# Reshaping a nanobody against a bacterial DUF3253 protein

The target is a small bacterial protein containing DUF3253, a domain of unknown function.

Target sequence: MKPAESTIRATIASLLKERGLGKTICPSEVARAIAGDTRRDWEPWMQQVRDTAAAMADEGSLQVTQRGHAVNAATAKGPIRLRLR

Starting nanobody: QVQLVESGGGLVQAGGSLRLSCAASGFTHPILGLYWYRQAPGKEREWVAAILVPIRTPRYADSVKGRFTISRDNAKNTVYLQMNSLKPEDTAVYYCNVWTQTPNGRLYDYWGQGTQVTVSA

Structure prediction before any mutation:
């Protein structure tokens, strides 16, 4: 597992643990937790976060939804929600 | 055997300070995350503070930002929570929580037994 992917996986899990059981987060919350709140710093992380979330969903550890429907995090357009399965 | 032992709780007046410690031992996998949670009587356990080891930037619940500081002493495997400007609503049992991660990404979750913090008006 690549170092950036490992960091993203751990960050997704940590934020959902902090938020509480059954709650969701979005990819930008993950990017900001890693890179800080300045858009120039966190925005480049967005696609990597989405790609990692998609891999976690394929493994069965994460649910990814848009408007209540399961979607592929790597390719879906617009806001998505991440939840621990 | 993994052990987490919290200490440093007690009775303190509002506006006072306490420093909680969590001594961690017996881990067989690298520590990924270090957390403090708290639970007041009749309420759900809530997250207070975290250090995710790869990122190093501490995170805090909004209710404690600016008043509480989480830190780690790697040499002693000890996690601290410095609590300043304490309020009666901070009264709770405070729990140390540690995550470890295996090389294949599996997470293991460990909890201490807690230490009581009581803040009087």
């Amino acid at each position: 597992m690549k170092p950036a992917e490992s960091t993203i996986r751990a960050t997704i899990a940590s934020l959902l643990k902090e938020r509480g059981l059954g709650k969701t987060i979005c990819p930008s919350e993950v990017a900001r937790a890693i890179a800080g709140d300045t858009r120039r710093d966190w925005e480049p992380w967005m696609q990597q976060v989405r790609d990692t979330a998609a891999a976690m969903a394929d493994e069965g550890s994460l649910q990814v939804t848009q408007r209540g429907h399961a979607v592929n995090a790597a390719t879906a357009k617009g806001p998505i929600r991440l939840r621990l399965r | 055997q993994v052990q987490l032992v919290e200490s440093g709780g007690g009775l303190v007046q509002a506006g006072g300070s306490l420093r909680l410690s969590c001594a961690a031992s017996g881990f067989t996998h690298p520590i990924l995350g270090l957390y403090w949670y708290r639970q007041a009587p009749g309420k759900e356990r809530e997250w207070v503070a975290a250090i995710l080891v790869p990122i190093r930037t501490p995170r805090y619940a909004d209710s404690v930002k600016g008043r509480f500081t989480i830190s780690r002493d790697n040499a002693k495997n000890t996690v601290y929570l410095q609590m300043n400007s304490l309020k009666p609503e901070d009264t709770a049992v405070y729990y140390c929580n540690v995550w470890t991660q295996t090389p294949n990404g599996r997470l293991y979750d460990y909890w201490g037994q807690g230490t009581q913090v009581t803040v009087s008006a």

The site is largely helical, centered on the target's S6 to E18, with I34 nearby. The nanobody meets it with all three CDR loops and some framework residues. Both chains are numbered sequentially, without an antibody numbering scheme.

All structures here are computed, and each outcome is a model's assessment of the interface rather than a measurement. Every variant is built on, and compared with, the best design so far, called the template.

## The loops along the helix

The first variant changes T to K at position 57 in CDR2 and Q to E at position 101 in CDR3. T57 has no lasting contact with the target, and Q101 only grazes the target's S6. The pair is expected to reduce affinity. The model cannot place this variant reliably, and the slight contacts of the old residues do not explain why.

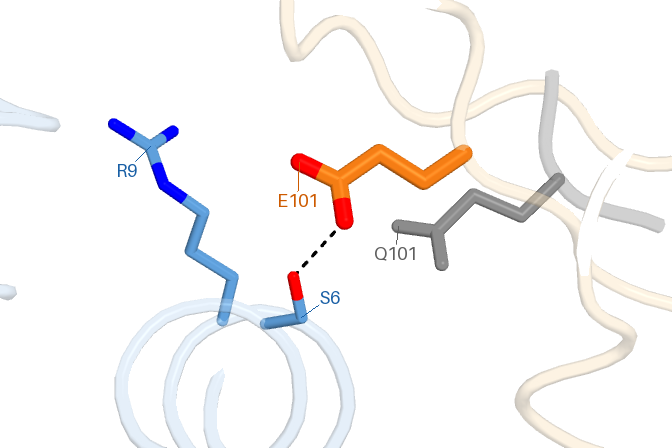
Q to E at position 101 near the target's S6 and R9, with the old side chain gray, the new one orange and target residues blue. Dashes in these pictures mark polar contacts in a single prediction; the discussion ignores those that don't recur across predictions.

Next, T to K at position 57 joins L to F at position 32 and G to Y at position 105. Of the old residues, only L32 in CDR1 has a steady contact, resting on the target's A10. This variant is predicted to bind worse, with no dependable binding geometry. All three side chains grow, but no single one can be blamed.

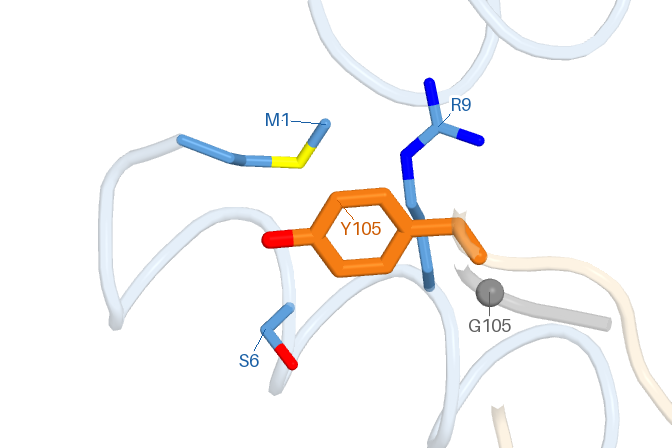
G to Y at position 105, with the target's M1, S6 and R9.

Another variant pairs L to F at position 32 with Q to E at position 101, replacing the leucine on the target's A10 and the glutamine near its S6. A large drop in affinity is expected. The arrangement of the complex is uncertain, so the result speaks only against this pair on this template.

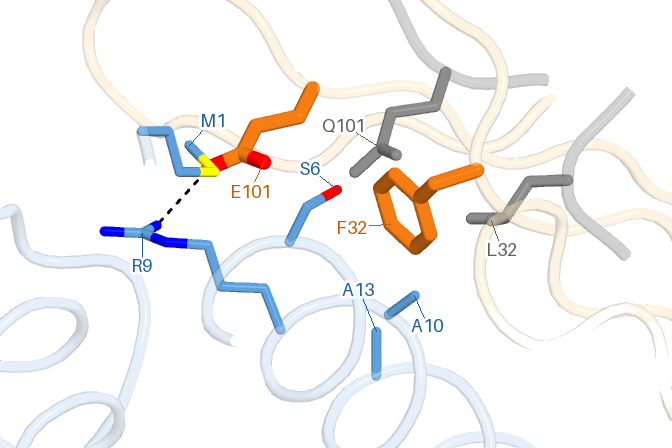
L to F at position 32 and Q to E at position 101, with the target's M1, S6, R9, A10 and A13.

L to F at position 32 then comes with Y to N at position 35. L32 touches the target's A10, while Y35 hydrogen-bonds to its S14 and lies against its K17. Predicted binding is worse, and the model settles on no clear complex. Asparagine is polar but much shorter than tyrosine, so it may be unable to cover both roles.

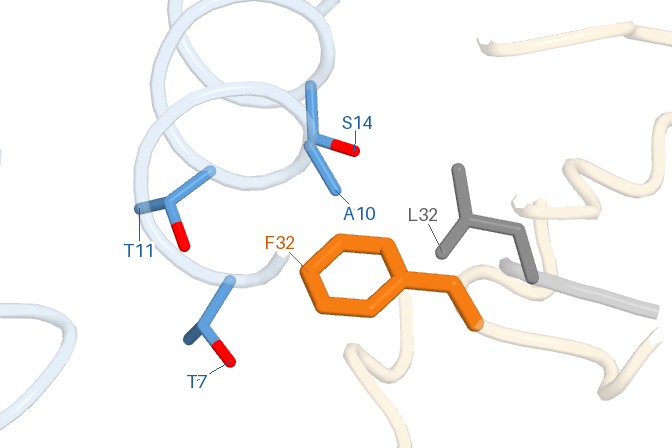
L to F at position 32, with the target's T7, A10, T11 and S14.

## The middle of the helix

Three changes come together: Y to F at position 35, L to R at position 52 and R to K at position 59. Y35 engages the target's S14 and K17, and L52 covers its A10, T11 and S14. R59 lies along the target's L15 and E18, forming a salt bridge with the latter.

The variant is predicted to bind far worse, and its placement is unreliable. Phenylalanine lacks the hydroxyl that bonds to S14, arginine brings charge onto a compact packing surface, and lysine shortens the reach toward E18. Any of these could contribute.

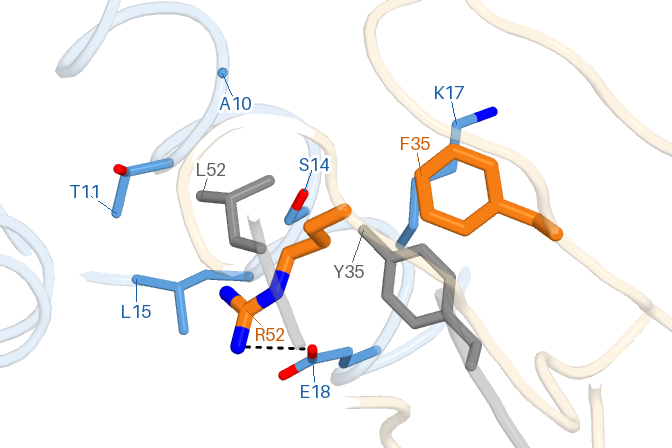
L to R at position 52 and Y to F at position 35, with the target's A10, T11, S14, L15, K17 and E18.

The next variant combines T to K at position 57, W to L at position 99 and G to Y at position 105. W99 in CDR3 rests on the target's A13, S14 and K17, whereas T57 and G105 have no regular partners. The combination is expected to enhance affinity, and all three changes enter the template.

Y105 now lies against the target's M1 and R9, L99 just brushes its A13 and K17, and K57 still has no partner. The tyrosine plausibly extends the interface, while the smaller leucine may let the loop settle differently. The changes at 57 and 105 also appeared in a variant that fared worse, so their surroundings seem to matter.

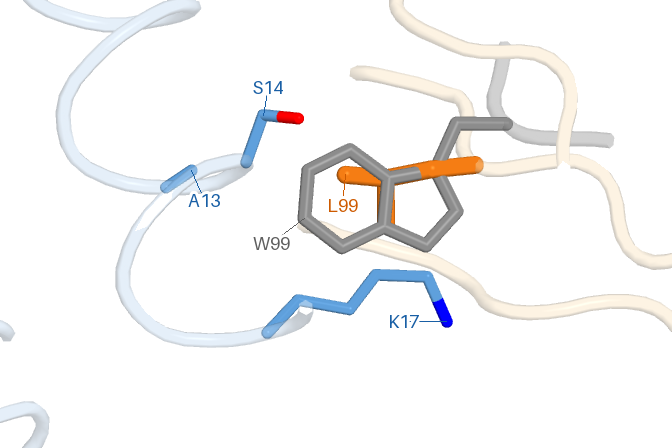
W to L at position 99, with the target's A13, S14 and K17.

## Position 105 and the rim of the site

On this template come I to V at position 55, N to E at position 97 and Y to K at position 105. I55 contacts the target's T11, A33 and I34, N97 hydrogen-bonds to its K17, and Y105 meets its M1 and R9. Affinity is expected to fall sharply, and no trustworthy complex emerges. Valine offers less surface, and lysine could be repelled by R9. Glutamate might seem a natural partner for K17, but it does not rescue this combination.

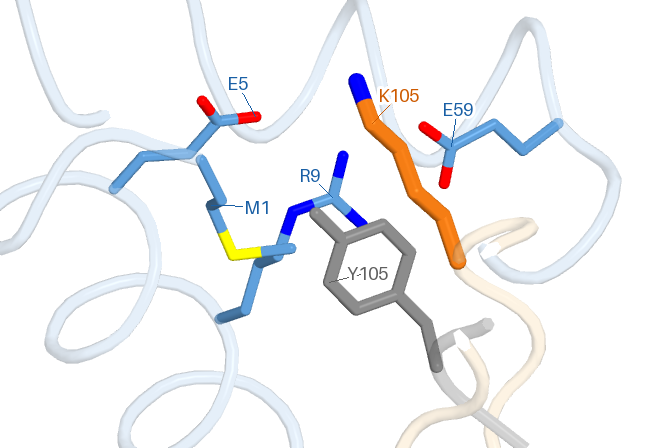
Y to K at position 105, with the target's M1, E5, R9 and E59.

L to R at position 52 is then paired with Y to L at position 105. In the template, L52 sits on the target's T11 and S14, and Y105 on its M1 and R9. The result is predicted to bind worse.

R52 hydrogen-bonds to the target's S14 and forms a salt bridge with its E18. L105 touches the target's M1, E5, S6 and R9, with a backbone hydrogen bond to R9, and the binder's R106 reaches the target's E59. However, the binder's I55 leaves the target's A33 and I34, and its R59 leaves L15. The new contacts apparently fail to repay this lost hydrophobic packing.

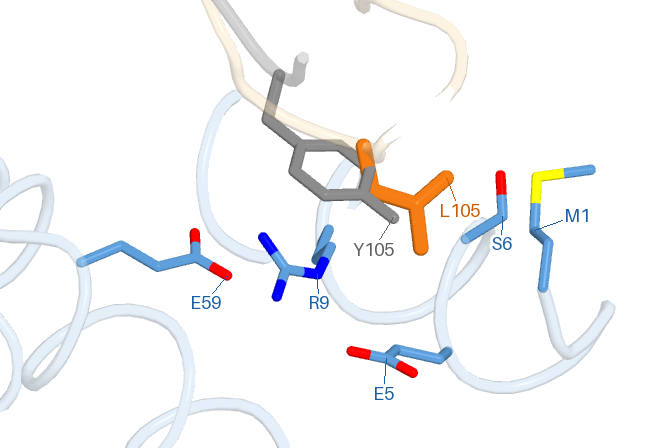
Y to L at position 105, with the target's M1, E5, S6, R9 and E59.

A further variant changes Y to R at position 35, Y to D at position 105 and D to Y at position 109. Y35 contacts the target's S14 and K17, Y105 its M1 and R9, and D109 forms a salt bridge with K17. Much worse binding is predicted, with no well-defined position on the target. A likely problem is that K17 loses an acidic partner just as a positive charge arrives beside it.

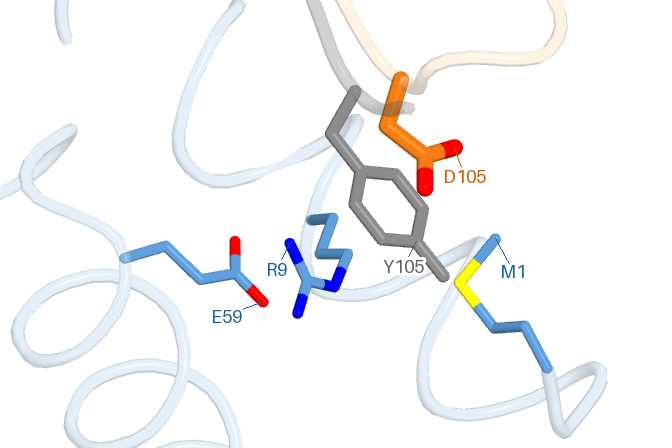
Y to D at position 105, with the variant laid onto the template's pose beside the target's M1, R9 and E59.

Y to R at position 105 and D to P at position 109 replace the ring on the target's M1 and R9 and the acid paired with its K17. They are expected to reduce affinity greatly, and the model is unsure how the proteins meet. Proline cannot form the salt bridge and may distort CDR3, while arginine could bring like charge close to R9.

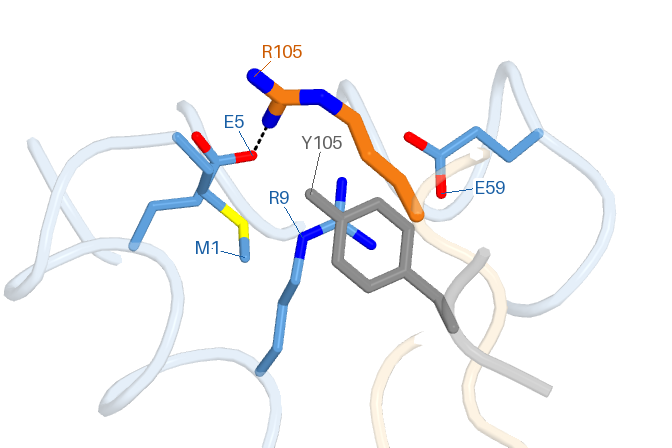
Y to R at position 105, with the target's M1, E5, R9 and E59.

Now L to Y at position 32 accompanies Y to D at position 105. L32 rests on the target's A10, and Y105 on its M1 and R9. Predicted affinity is essentially unchanged, and the template stays.

Y32 keeps the A10 contact and hydrogen-bonds to the target's T11, including its backbone. D105 lies against the target's S6 and R9 and hydrogen-bonds to S6, whose backbone also bonds to the binder's Q101. Position 105 leaves M1, however, and the binder's L52 leaves T11. Polar gains and packing losses may roughly cancel.

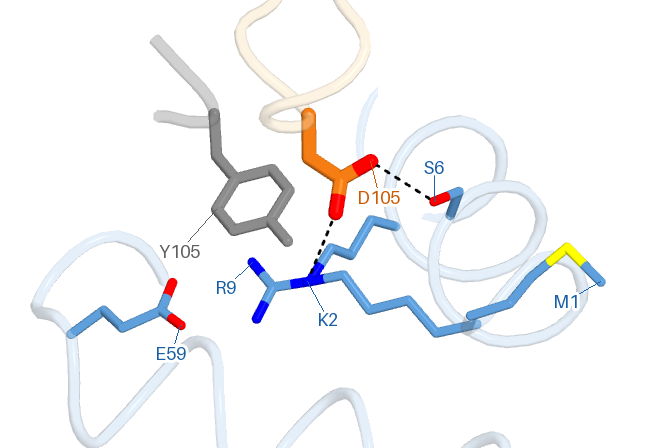
Y to D at position 105, with the target's M1, K2, S6, R9 and E59.

## CDR2 on the helix face

A single change, L to I at position 52, alters the residue lying on the target's T11 and S14. It is expected to enhance affinity and is carried forward.

I52 covers the target's A10 as well as T11 and S14. Elsewhere, the binder's Y35 gains packing with the target's S14, L99 with A13 and Y105 with E59, although I55 loses A33. Here the credit belongs to one change. Isoleucine has leucine's size but branches nearer the backbone, a shape that probably fits these small helix residues more closely.

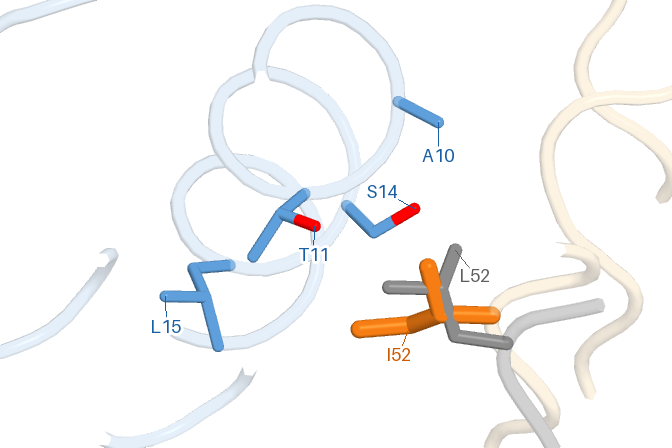
L to I at position 52, with the target's A10, T11, S14 and L15.

The following variant makes Y to Q at position 35 and I to Q at position 52. Y35 contacts the target's S14 and K17, and I52 its A10, T11 and S14. It is predicted to bind far worse and cannot be positioned with confidence. Flexible polar side chains are probably poor substitutes for the ring and branched hydrocarbon that cover the helix.

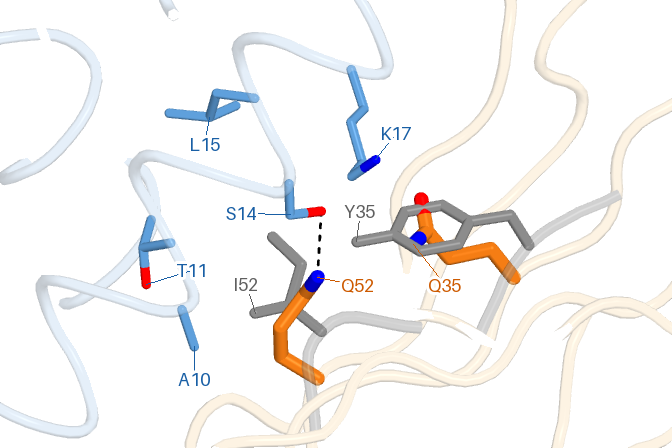
I to Q at position 52 and Y to Q at position 35, with the target's A10, T11, S14, L15 and K17.

## Around the target's S6 and R9

In CDR1, P to E at position 30 joins L to F at position 32. P30 has no persistent contact, and L32 touches the target's A10. Better binding is predicted, and both changes pass into the template.

E30 hydrogen-bonds to the target's S6, and F32 spans its R9 and A10, while the binder's I55 loses T11. Both new residues plausibly improve coverage of this end of the helix. Earlier variants with F32 fared worse, so its value may depend on E30 or on changes already adopted.

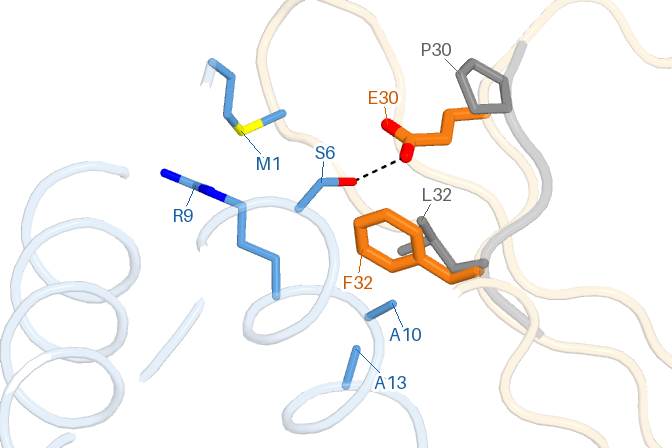
L to F at position 32 and P to E at position 30, with the target's M1, S6, R9, A10 and A13.

I to F at position 52 is tried with Q to E at position 101. I52 covers the target's A10, T11 and S14, while Q101 only skims its M1 and R9. The pair is expected to reduce affinity substantially.

E101 forms a salt bridge with the target's R9, but F52 shifts to its S14, L15 and E18, abandoning A10 and T11. The binder's E30 also loses its bond to the target's S6, and R59 loses L15. The ring may be too bulky for the spot isoleucine fills.

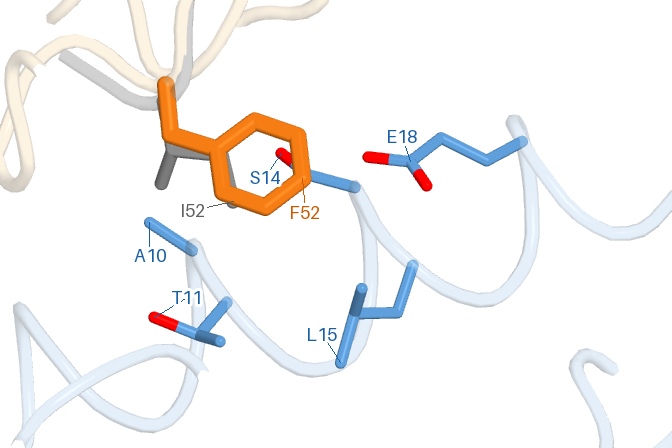
I to F at position 52, with the target's A10, T11, S14, L15 and E18.

Within CDR3, a variant combines L to F at position 99, Q to M at position 101 and Y to G at position 105. L99 contacts the target's A13 and K17, Q101 lightly touches its M1 and R9, and Y105 lies against its R9 and E59. The prediction is for far worse binding.

M101 packs against the target's R9 and A10, but F99 keeps only K17, and G105 hardly reaches M1 and R9. The binder's E30 loses the target's S6, F32 loses R9 and I52 loses T11. Removing the tyrosine and enlarging residue 99 may unsettle the neighboring loops too.

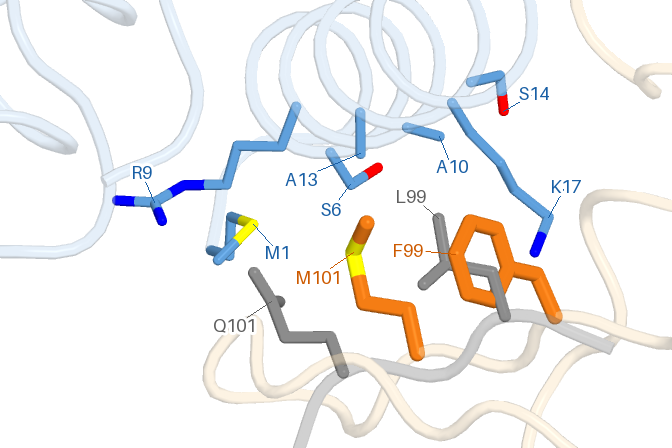
L to F at position 99 and Q to M at position 101, with the target's M1, S6, R9, A10, A13, S14 and K17.

H to D at position 29 comes with Q to E at position 101. H29 has no stable partner, and Q101 sits at the fringe of the target's M1 and R9. This variant is predicted to bind better and becomes the template.

E101 forms a salt bridge with the target's R9, despite lying near its negatively charged E59. D29 makes no steady contact, and the binder's R59 loses its packing against the target's E18 but keeps their salt bridge. The pairing with R9 is a plausible source of the gain, although D29 could act indirectly. E101 also appeared in variants that fared worse, so it seems useful only in a suitable setting.

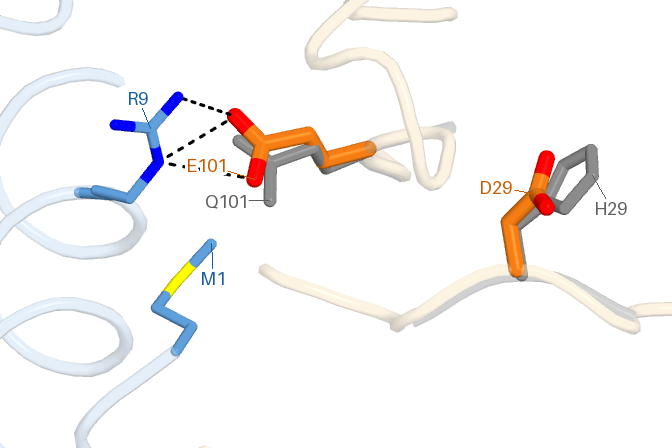
Q to E at position 101 and H to D at position 29, with the target's M1 and R9.

## What the target wants from a binder

This design is the best overall, carrying D29, E30, F32, I52, K57, L99, E101 and Y105. It is predicted to bind far better than the starting nanobody, with a confidently modelled interface.

Final nanobody: QVQLVESGGGLVQAGGSLRLSCAASGFTDEIFGLYWYRQAPGKEREWVAAIIVPIRKPRYADSVKGRFTISRDNAKNTVYLQMNSLKPEDTAVYYCNVLTETPNYRLYDYWGQGTQVTVSA

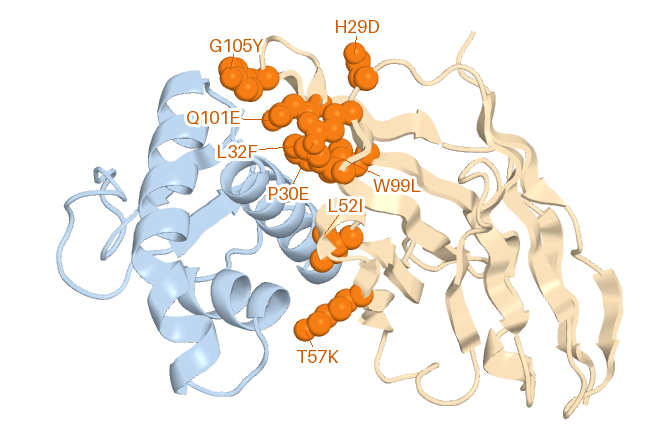
The whole final complex, with the target pale blue, the binder pale orange and the side chains that differ from the start as orange spheres.

The predictions favor close hydrophobic packing along the helix. The clearest case is isoleucine at binder position 52, over the target's A10, T11 and S14. Around it, F32 covers the target's R9 and A10, L99 its A13 and K17, and I55 its I34, while Y105 extends to its M1, R9 and E59.

They also favor polar partners around that core. The binder's Y35 bonds to the target's S14, N97 and D109 hold its K17, and R59 pairs with its E18. Acids at binder positions 30 and 101 meet the target's S6 and R9. Most of this evidence comes from combined changes, and D29 and K57 have no evident direct role.

The predictions discourage aromatic, polar or charged residues at position 52, replacing Y35 or D109, and positive charge or glycine at position 105. A new salt bridge appears worthwhile only when the packing on the helix survives.